Fitting a minibinder to a bacterial carrier domain

A surface that mixes oily and charged side chains poses a double problem. A binder has to shield the nonpolar groups from water, yet any charge it buries along the way needs a new partner. The site considered here, on a bacterial carrier domain-containing protein, was such a surface, with aliphatic, aromatic and acidic residues spread over helices and loops.

Target sequence: MRYAAMPPDFLKEETAMNDATIELESALEDKLRAFLVRLLKLDEDQPLPADADLIQQIGLDSIEAFDAIATLHELLDAVIPENFNPKVVNSIRTLARYVLDAFGDEAARRFVALDLETVTAFDAEEDL

Starting binder, 63 residues: QLSFFIIMLYYFRFLAEQEGTTGSSGSFRSLIVEVLQLVIEEFPGEKKEEIQRQLDRYRRRRQ

Predicted starting complex, target first:
């Protein structure tokens, strides 16, 4: 049983020790906020902290949560994994960590660079 | 709510795999509507009506 070096050895180290990764995670959180604002047509003036529980903060429902996950993976050009944990949708921070853990820095940087105004996934043109 | 999400994910993955082999259904997002149509019958009246409202809102948002 150990006391000394418990926390850093349990995977938190992979994100906390890289300055570039820390800045990427912050940019990703900001981008995910903008993504949710557009997807769900949220009030831009409403605070949406990265740690806030989305169900409590914005009343996220089950279809909205699934839509967000499906749309996020579509924008990442990625498949929803077999063992996807729905608790990933708890907050912007858990979403950001999921993107980094599941798809890596390059995919996250591509997502951060997206111009959400040009994304047709929010405008169902084919289904009209 | 957890069971709804898991059921949705199961059908979504199943249909997405079938789509990949036949390639005819179009966008990834169109599968959400098909999955919801299959899953909605598994829920009782009040929940079914709520799901239908959310499906209608989802389809309008994509216009």
């Amino acid at each position: 049983m150990r006391y000394a070096a418990m926390p850093p050895d349990f995977l938190k180290e992979e994100t906390a020790m890289n300055d570039a990764t820390i800045e990427l995670e912050s940019a990703l959180e900001d981008k995910l906020r903008a993504f949710l604002v557009r997807l769900l047509k949220l009030d831009e003036d409403q605070p949406l902290p990265a740690d806030a529980d989305l169900i409590q903060q914005i009343g996220l429902d089950s279809i909205e949560a699934f839509d967000a996950i499906a749309t996020l993976h579509e924008l990442l050009d990625a498949v929803i994994p077999e063992n996807f944990n729905p608790k990933v949708v708890n907050s912007i921070r858990t979403l950001a960590r999921y993107v980094l853990d599941a798809f890596g820095d390059e995919a996250a940087r591509r997502f951060v660079a997206l111009d959400l105004e040009t994304v047709t996934a929010f405008d169902a043109e084919e289904d009209l | 709510q957890l069971s709804f999400f898991i059921i949705m994910l199961y059908y979504f993955r199943f249909l997405a795999e079938q789509e990949g082999t036949t390639g005819s259904s179009g966008s990834f997002r169109s599968l959400i509507v098909e999955v919801l149509q299959l899953v909605i019958e598994e829920f009782p009246g009040e929940k079914k009506e709520e799901i239908q409202r959310q499906l209608d809102r989802y389809r309008r948002r994509r216009q």

All structures and binding effects described here were predicted by computation, and none was measured. The starting binder could not be placed on the target with confidence and served as the initial running best. Each mutant was made from the running best and compared with it. Mutations always refer to the binder.

Applied to the starting binder, F28L was predicted to favor binding strongly. Where F28, in helix 2, had offered no reliable contacts to inspect, L28 lay against target A70, T71 and E74. A flexible aliphatic side chain may have suited this patch of helix better than a broad, rigid ring, although the uncertain starting pose prevented a direct comparison. The mutant became the running best.

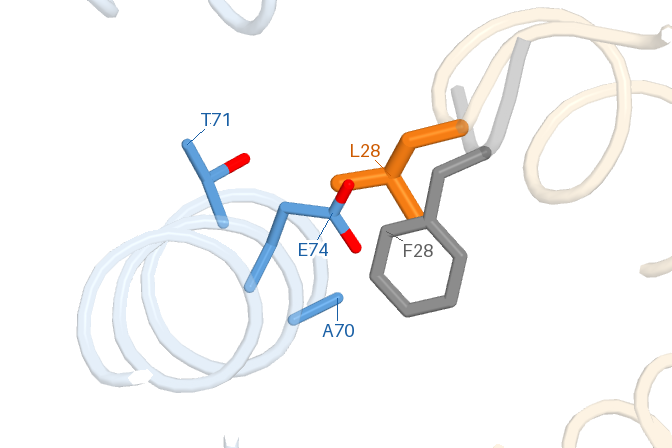
F28L beside target A70, T71 and E74, with the old binder laid onto the new pose, the old side chain gray, the new one orange and target residues blue. Throughout, dashed lines are the polar contacts of just the one model drawn; only those that persist from model to model count as bonds in the text.

For S27T, the predicted outcome was a large loss of affinity. Neither serine nor threonine at this loop position touched the target consistently, but nearby binder R29 lost its packing against target T71. Threonine branches close to the backbone and may have altered how the loop led into helix 2. The mutation was set aside.

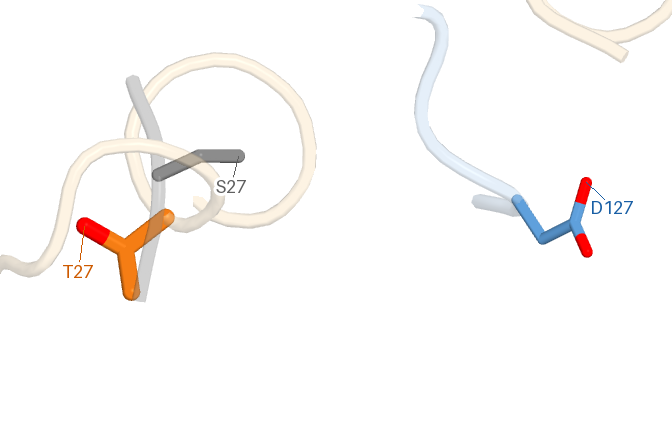
S27T shown with target D127.

Once R61Q was introduced, the modelled binding became much weaker. In helix 3, R61 had formed a salt bridge with target E64, whereas the neutral glutamine only grazed K41 and E64. Binder R29 also slipped off target T71. The likely lesson was that polarity could not stand in for positive charge opposite this carboxylate, and R61 stayed.

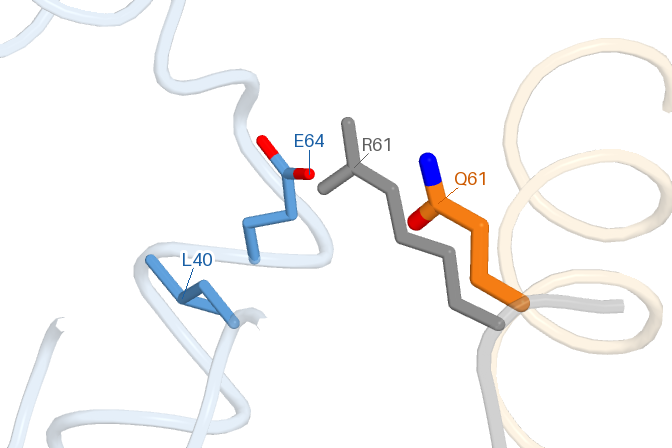
R61Q shown with target L40 and E64.

Applied to the running best, L9R+L28V strongly disfavored binding in the prediction. L9, in helix 1, had rested on target F66 and I80, but arginine found no lasting contact. V28 kept the leucine's partners and made a backbone hydrogen bond to target E74. The pose shifted, moving binder F4 from target S62 and I63 to A65, F66 and F84. A charge facing nonpolar residues was a plausible cause, but the two mutations were not separated, and neither was kept.

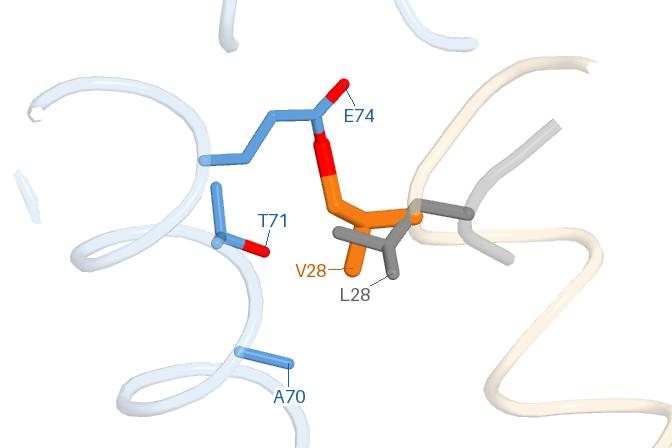
L28V, from the double mutant, shown with target A70, T71 and E74.

With R29L, the computed result was a large drop in affinity. R29, in helix 2, had made a salt bridge to target D67 and hydrogen bonds to T71 and the backbone of A121. Leucine can supply none of these, and the mutant no longer settled into a reliable pose. This polar network apparently helped locate the binder at that stage, so arginine was retained.

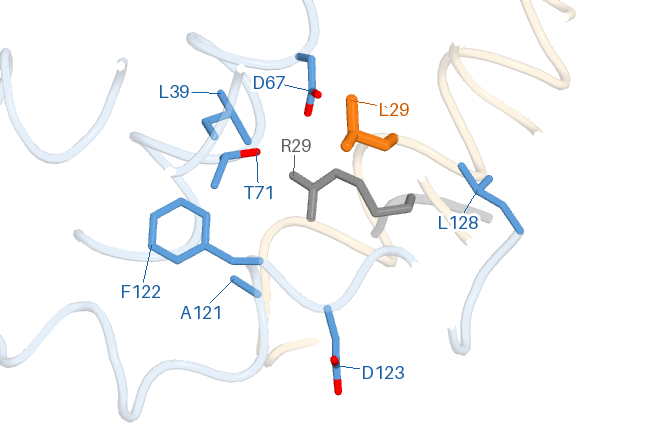
R29L laid onto the earlier design's pose, among target residues including D67, T71 and A121.

Once S27T+L36I was introduced, the binder was predicted to hold much more tightly. Loop residue T27 now touched and hydrogen-bonded to target E125, while I36 in helix 2 met target I63, as leucine had. Binder R29 also reached E125, and Q54 gained hydrogen bonds to the target backbone at S62 and I63. Since S27T alone had been unfavorable, L36I made the difference in that background, perhaps by adjusting how the helices sat. Whether it needed T27 remained unknown. Both mutations entered the running best.

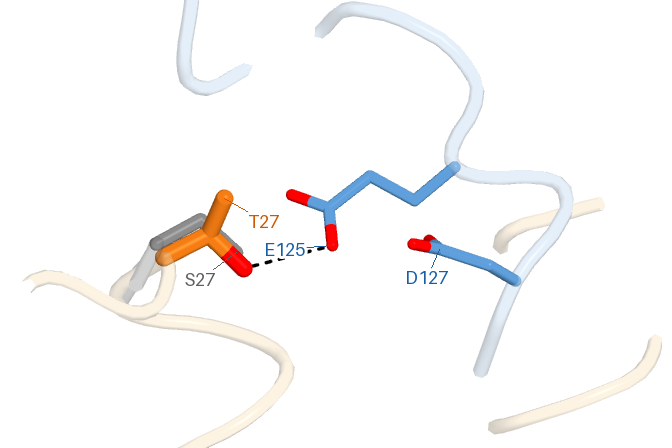
S27T, from the double mutant, shown with target E125 and D127.

Applied to this new running best, I6M was about binding-neutral in the model. I6, in helix 1, had only brushed target P86, and the longer methionine lay properly against it. The fuller contact brought no clear benefit, possibly because ordering a flexible side chain has its own cost. I6 remained.

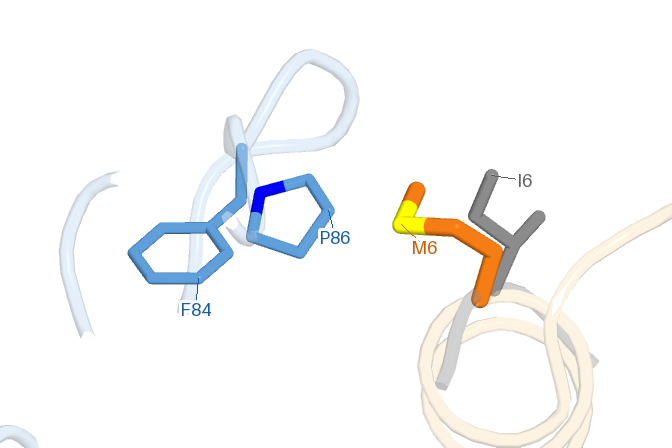
I6M shown with target F84 and P86.

The predicted outcome for F12Y was a loss of affinity. F12, in helix 1, had leaned on target F66, and tyrosine extended this contact to A70 and I80. However, binder R13 lost its hydrogen bond to the backbone of target P81, and T27 parted from target E125. The added hydroxyl may have been awkward to accommodate in largely nonpolar surroundings. Phenylalanine was kept.

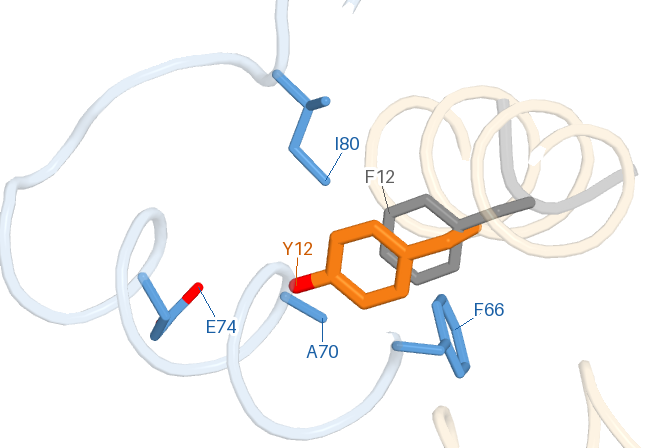
F12Y shown with target F66, A70, E74 and I80.

With F4M+I36G in place, the design became a weaker binder by computation. Methionine in helix 1 preserved the contacts of F4 with target S62 and I63, but glycine in helix 2 gave up the contact with I63. Binder M8 and L55 picked up I63, while the hydrogen bonds from T27 to target E125 and R29 to target T71 disappeared. Glycine both removes packing and tends to destabilize helices, which made it a reasonable suspect, though an unproven one. The pair was discarded.

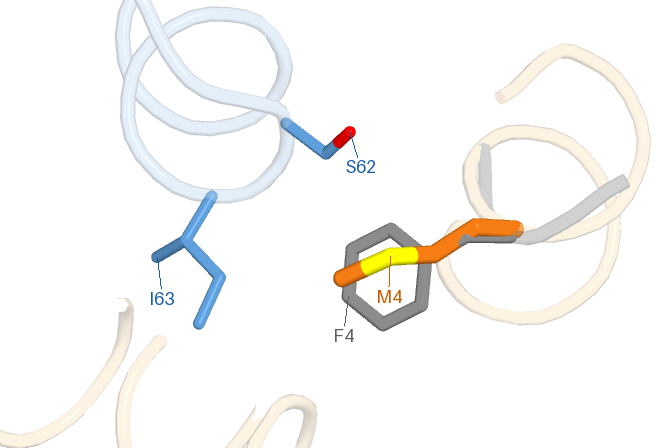
F4M, from the double mutant, shown with target S62 and I63.

Applied to the running best, M8L was predicted to disfavor binding strongly. Both side chains, projecting from helix 1, touched target F66. Elsewhere binder F5 gained target S62 and V89, but L2 left target P86, and R13 and T27 lost hydrogen bonds. The contacts at position 8 itself did not explain so large an effect. M8 was retained.

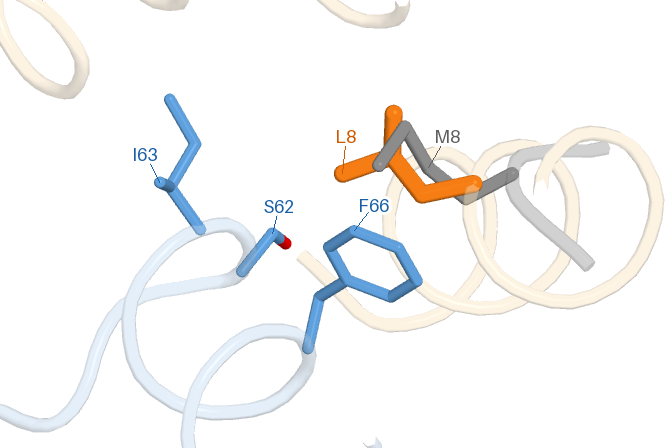
M8L shown with target S62, I63 and F66.

For L9A, the calculation indicated a loss of affinity. Alanine could not maintain the leucine's contacts with target F66 and I80, and the pose shifted. Binder F5 left F66, while F4 again moved onto target A65, F66 and F84. Together with the earlier arginine mutant, this suggested that a sizable nonpolar residue at position 9 held helix 1 in register. L9 stayed.

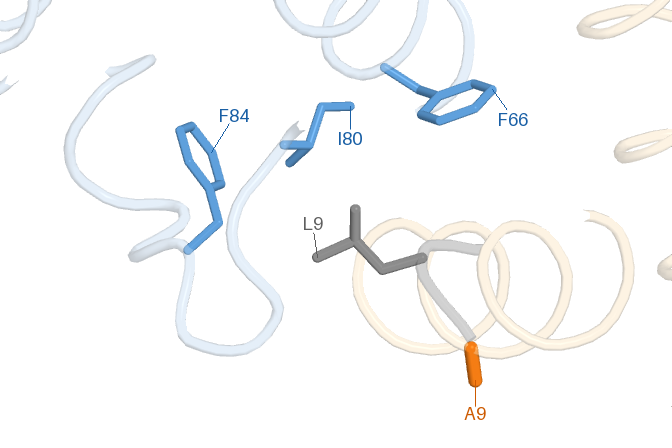
L9A shown with target F66, I80 and F84.

Once M8I+L28A was introduced, the predicted binding was neither clearly tighter nor clearly weaker. I8 spread from target F66 to S62 and I63. A28 kept A70 and made a backbone hydrogen bond to E74, but gave up packing against T71 and E74. A gain at one position might have offset a loss at the other, or both changes might have been harmless. Evidently leucine at 28 was not indispensable in this combination, but the running best was unchanged.

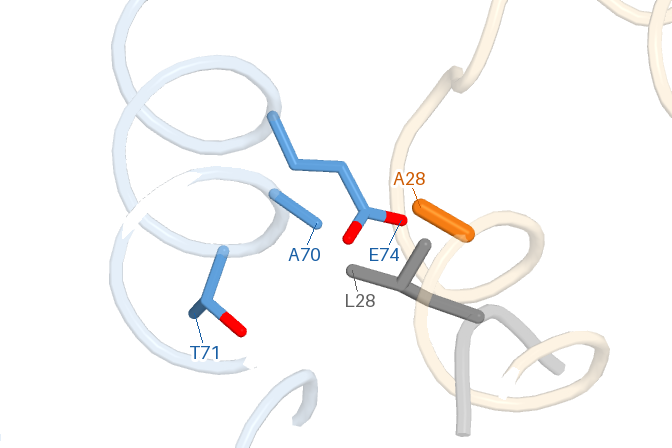
L28A, from the double mutant, shown with target A70, T71 and E74.

Applied to the running best, I32K favored binding in the prediction. I32, in helix 2, had set a nonpolar side chain against the charged target residue D67. Lysine formed a salt bridge with D67, hydrogen-bonded to T71, and lay along F66 and L128. Its hydrocarbon stem and charged tip appeared well matched to this boundary between oily and acidic surface. The pose shifted, with binder L2 moving from target P86 to I55 and D61, S3 gaining a backbone hydrogen bond to target S62, and L9 leaving target I80. The mutation was carried forward.

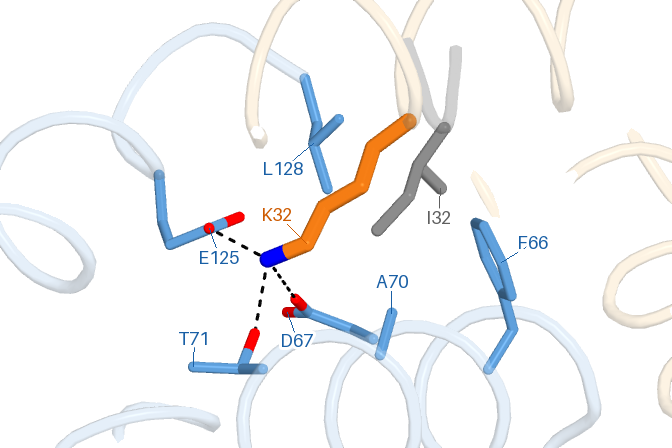
I32K among target residues including F66, D67, T71 and L128.

For G26V, the predicted outcome was essentially no change in affinity. Neither residue made a persistent contact with the target, and the loop apparently had room for a branched side chain. With no evident gain, glycine was kept.

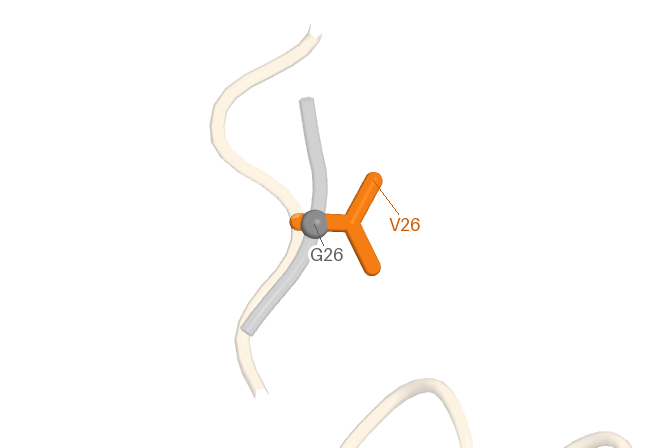
G26V, with no target residue close enough to be drawn.

Once F5L was introduced, the modelled affinity stayed about the same. F5, in helix 1, had touched target S62, A65, F66, I69, F84, P86 and V89. Leucine retained A65, F66, P86 and V89 but lost the others, along with a backbone hydrogen bond to S62. Covering this hydrophobic patch seemed not to require an aromatic ring, though F5 remained in the running best.

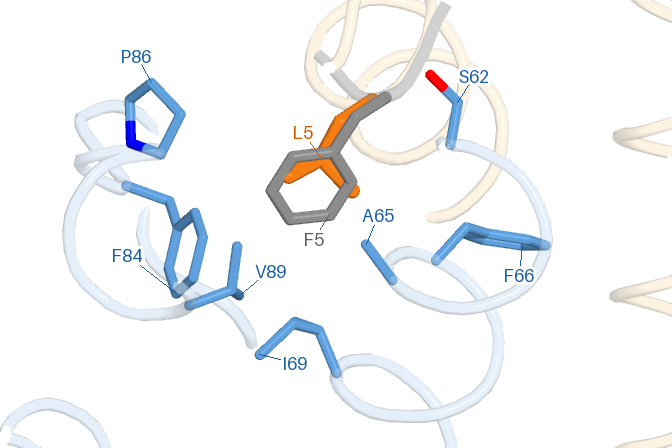
F5L shown with target S62, A65, F66, I69, F84, P86 and V89.

Applied to the running best, I51M was computed to disfavor binding. I51, in helix 3, had scarcely reached target I63, and methionine made fuller contact. Meanwhile binder F5 lost its backbone hydrogen bond to target S62, and L28 came away from target A70 and T71. The local gain may have disturbed the seating of the other helices, and the mutation was dropped.

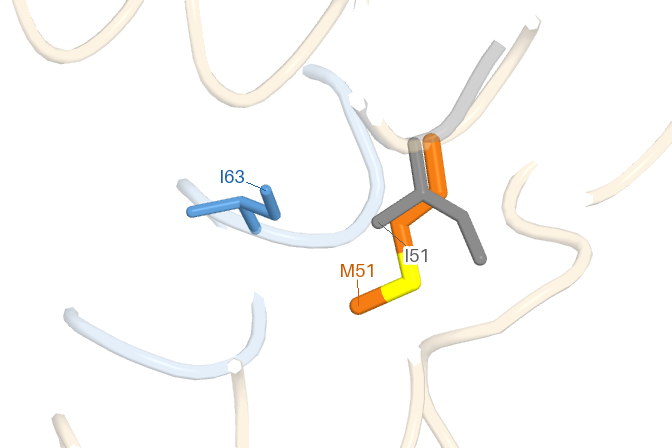
I51M shown with target I63.

R61E gave a predicted loss of affinity. It replaced the salt bridge to target E64 with two negative charges close together. Neighboring binder residues suffered too, as R59 lost its hydrogen bond to the backbone of target L128 and R62 left target K41. Like the glutamine mutant, this pointed to a need for positive charge at position 61, and arginine stayed.

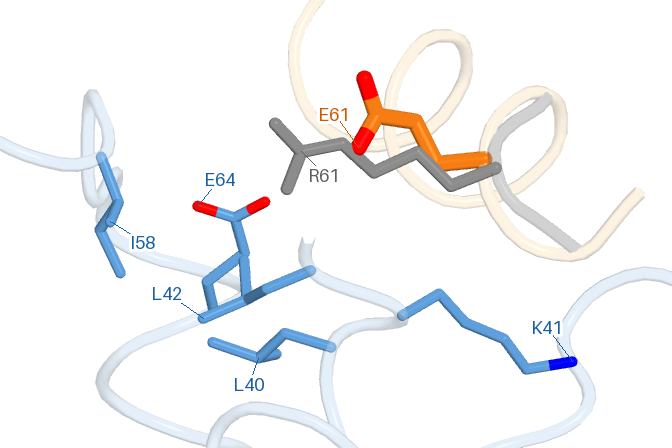
R61E among target residues including K41 and E64.

Once R59H was introduced, the binder was expected to bind about as well as before. Histidine, in helix 3, preserved the arginine's hydrogen bond to the backbone of target L128. Binder Y58 turned from target I63 and D67 toward D127 and L128. Hydrogen bonding seemed to suffice at position 59 without a full charge, but the mutation offered no clear advantage and was not adopted.

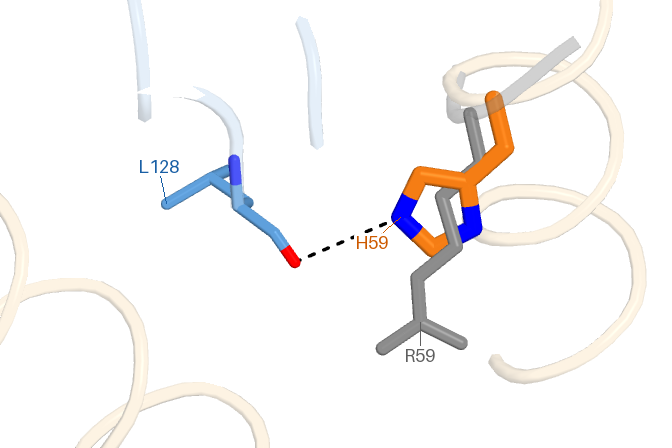
R59H shown with target L128.

The best design overall carried S27T+F28L+I32K+L36I. It was predicted to bind far better than the starting binder, with a confidently modelled interface.

Final binder: QLSFFIIMLYYFRFLAEQEGTTGSSGTLRSLKVEVIQLVIEEFPGEKKEEIQRQLDRYRRRRQ

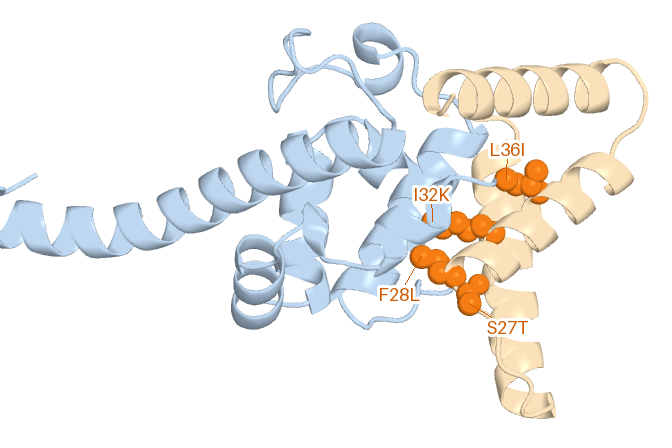
The final complex, with the target pale blue, the binder pale orange and side chains that differ from the start as orange spheres.

Taken together, the predictions favored nonpolar cover for the target's hydrophobic surface. Binder F5, M8, L9 and F12 converged on target F66, while M8, I36, L55 and Y58 met target I63. Position 9 did best with leucine, position 12 with phenylalanine and position 36 with isoleucine, whereas position 5 accepted phenylalanine or leucine. Position 28, facing target A70, T71 and E74, favored leucine over phenylalanine. Hydrogen bonds from binder S3, F4, F5 and Q54 to target S62 completed this region.

Along the acidic surface, the predictions favored positive side chains: K32 and R62 opposite target D67, and R57 and R61 opposite E64, although R57 and R62 were never varied. R29 mattered early, even though it ended up beside target D127. The changes to avoid were removing or reversing the charge at 61, placing leucine at 8 or 29, shrinking position 9, adding a hydroxyl at 12 and introducing T27 without I36. Longer side chains that merely enlarged a marginal contact, as at 6 and 51, brought no predicted gain.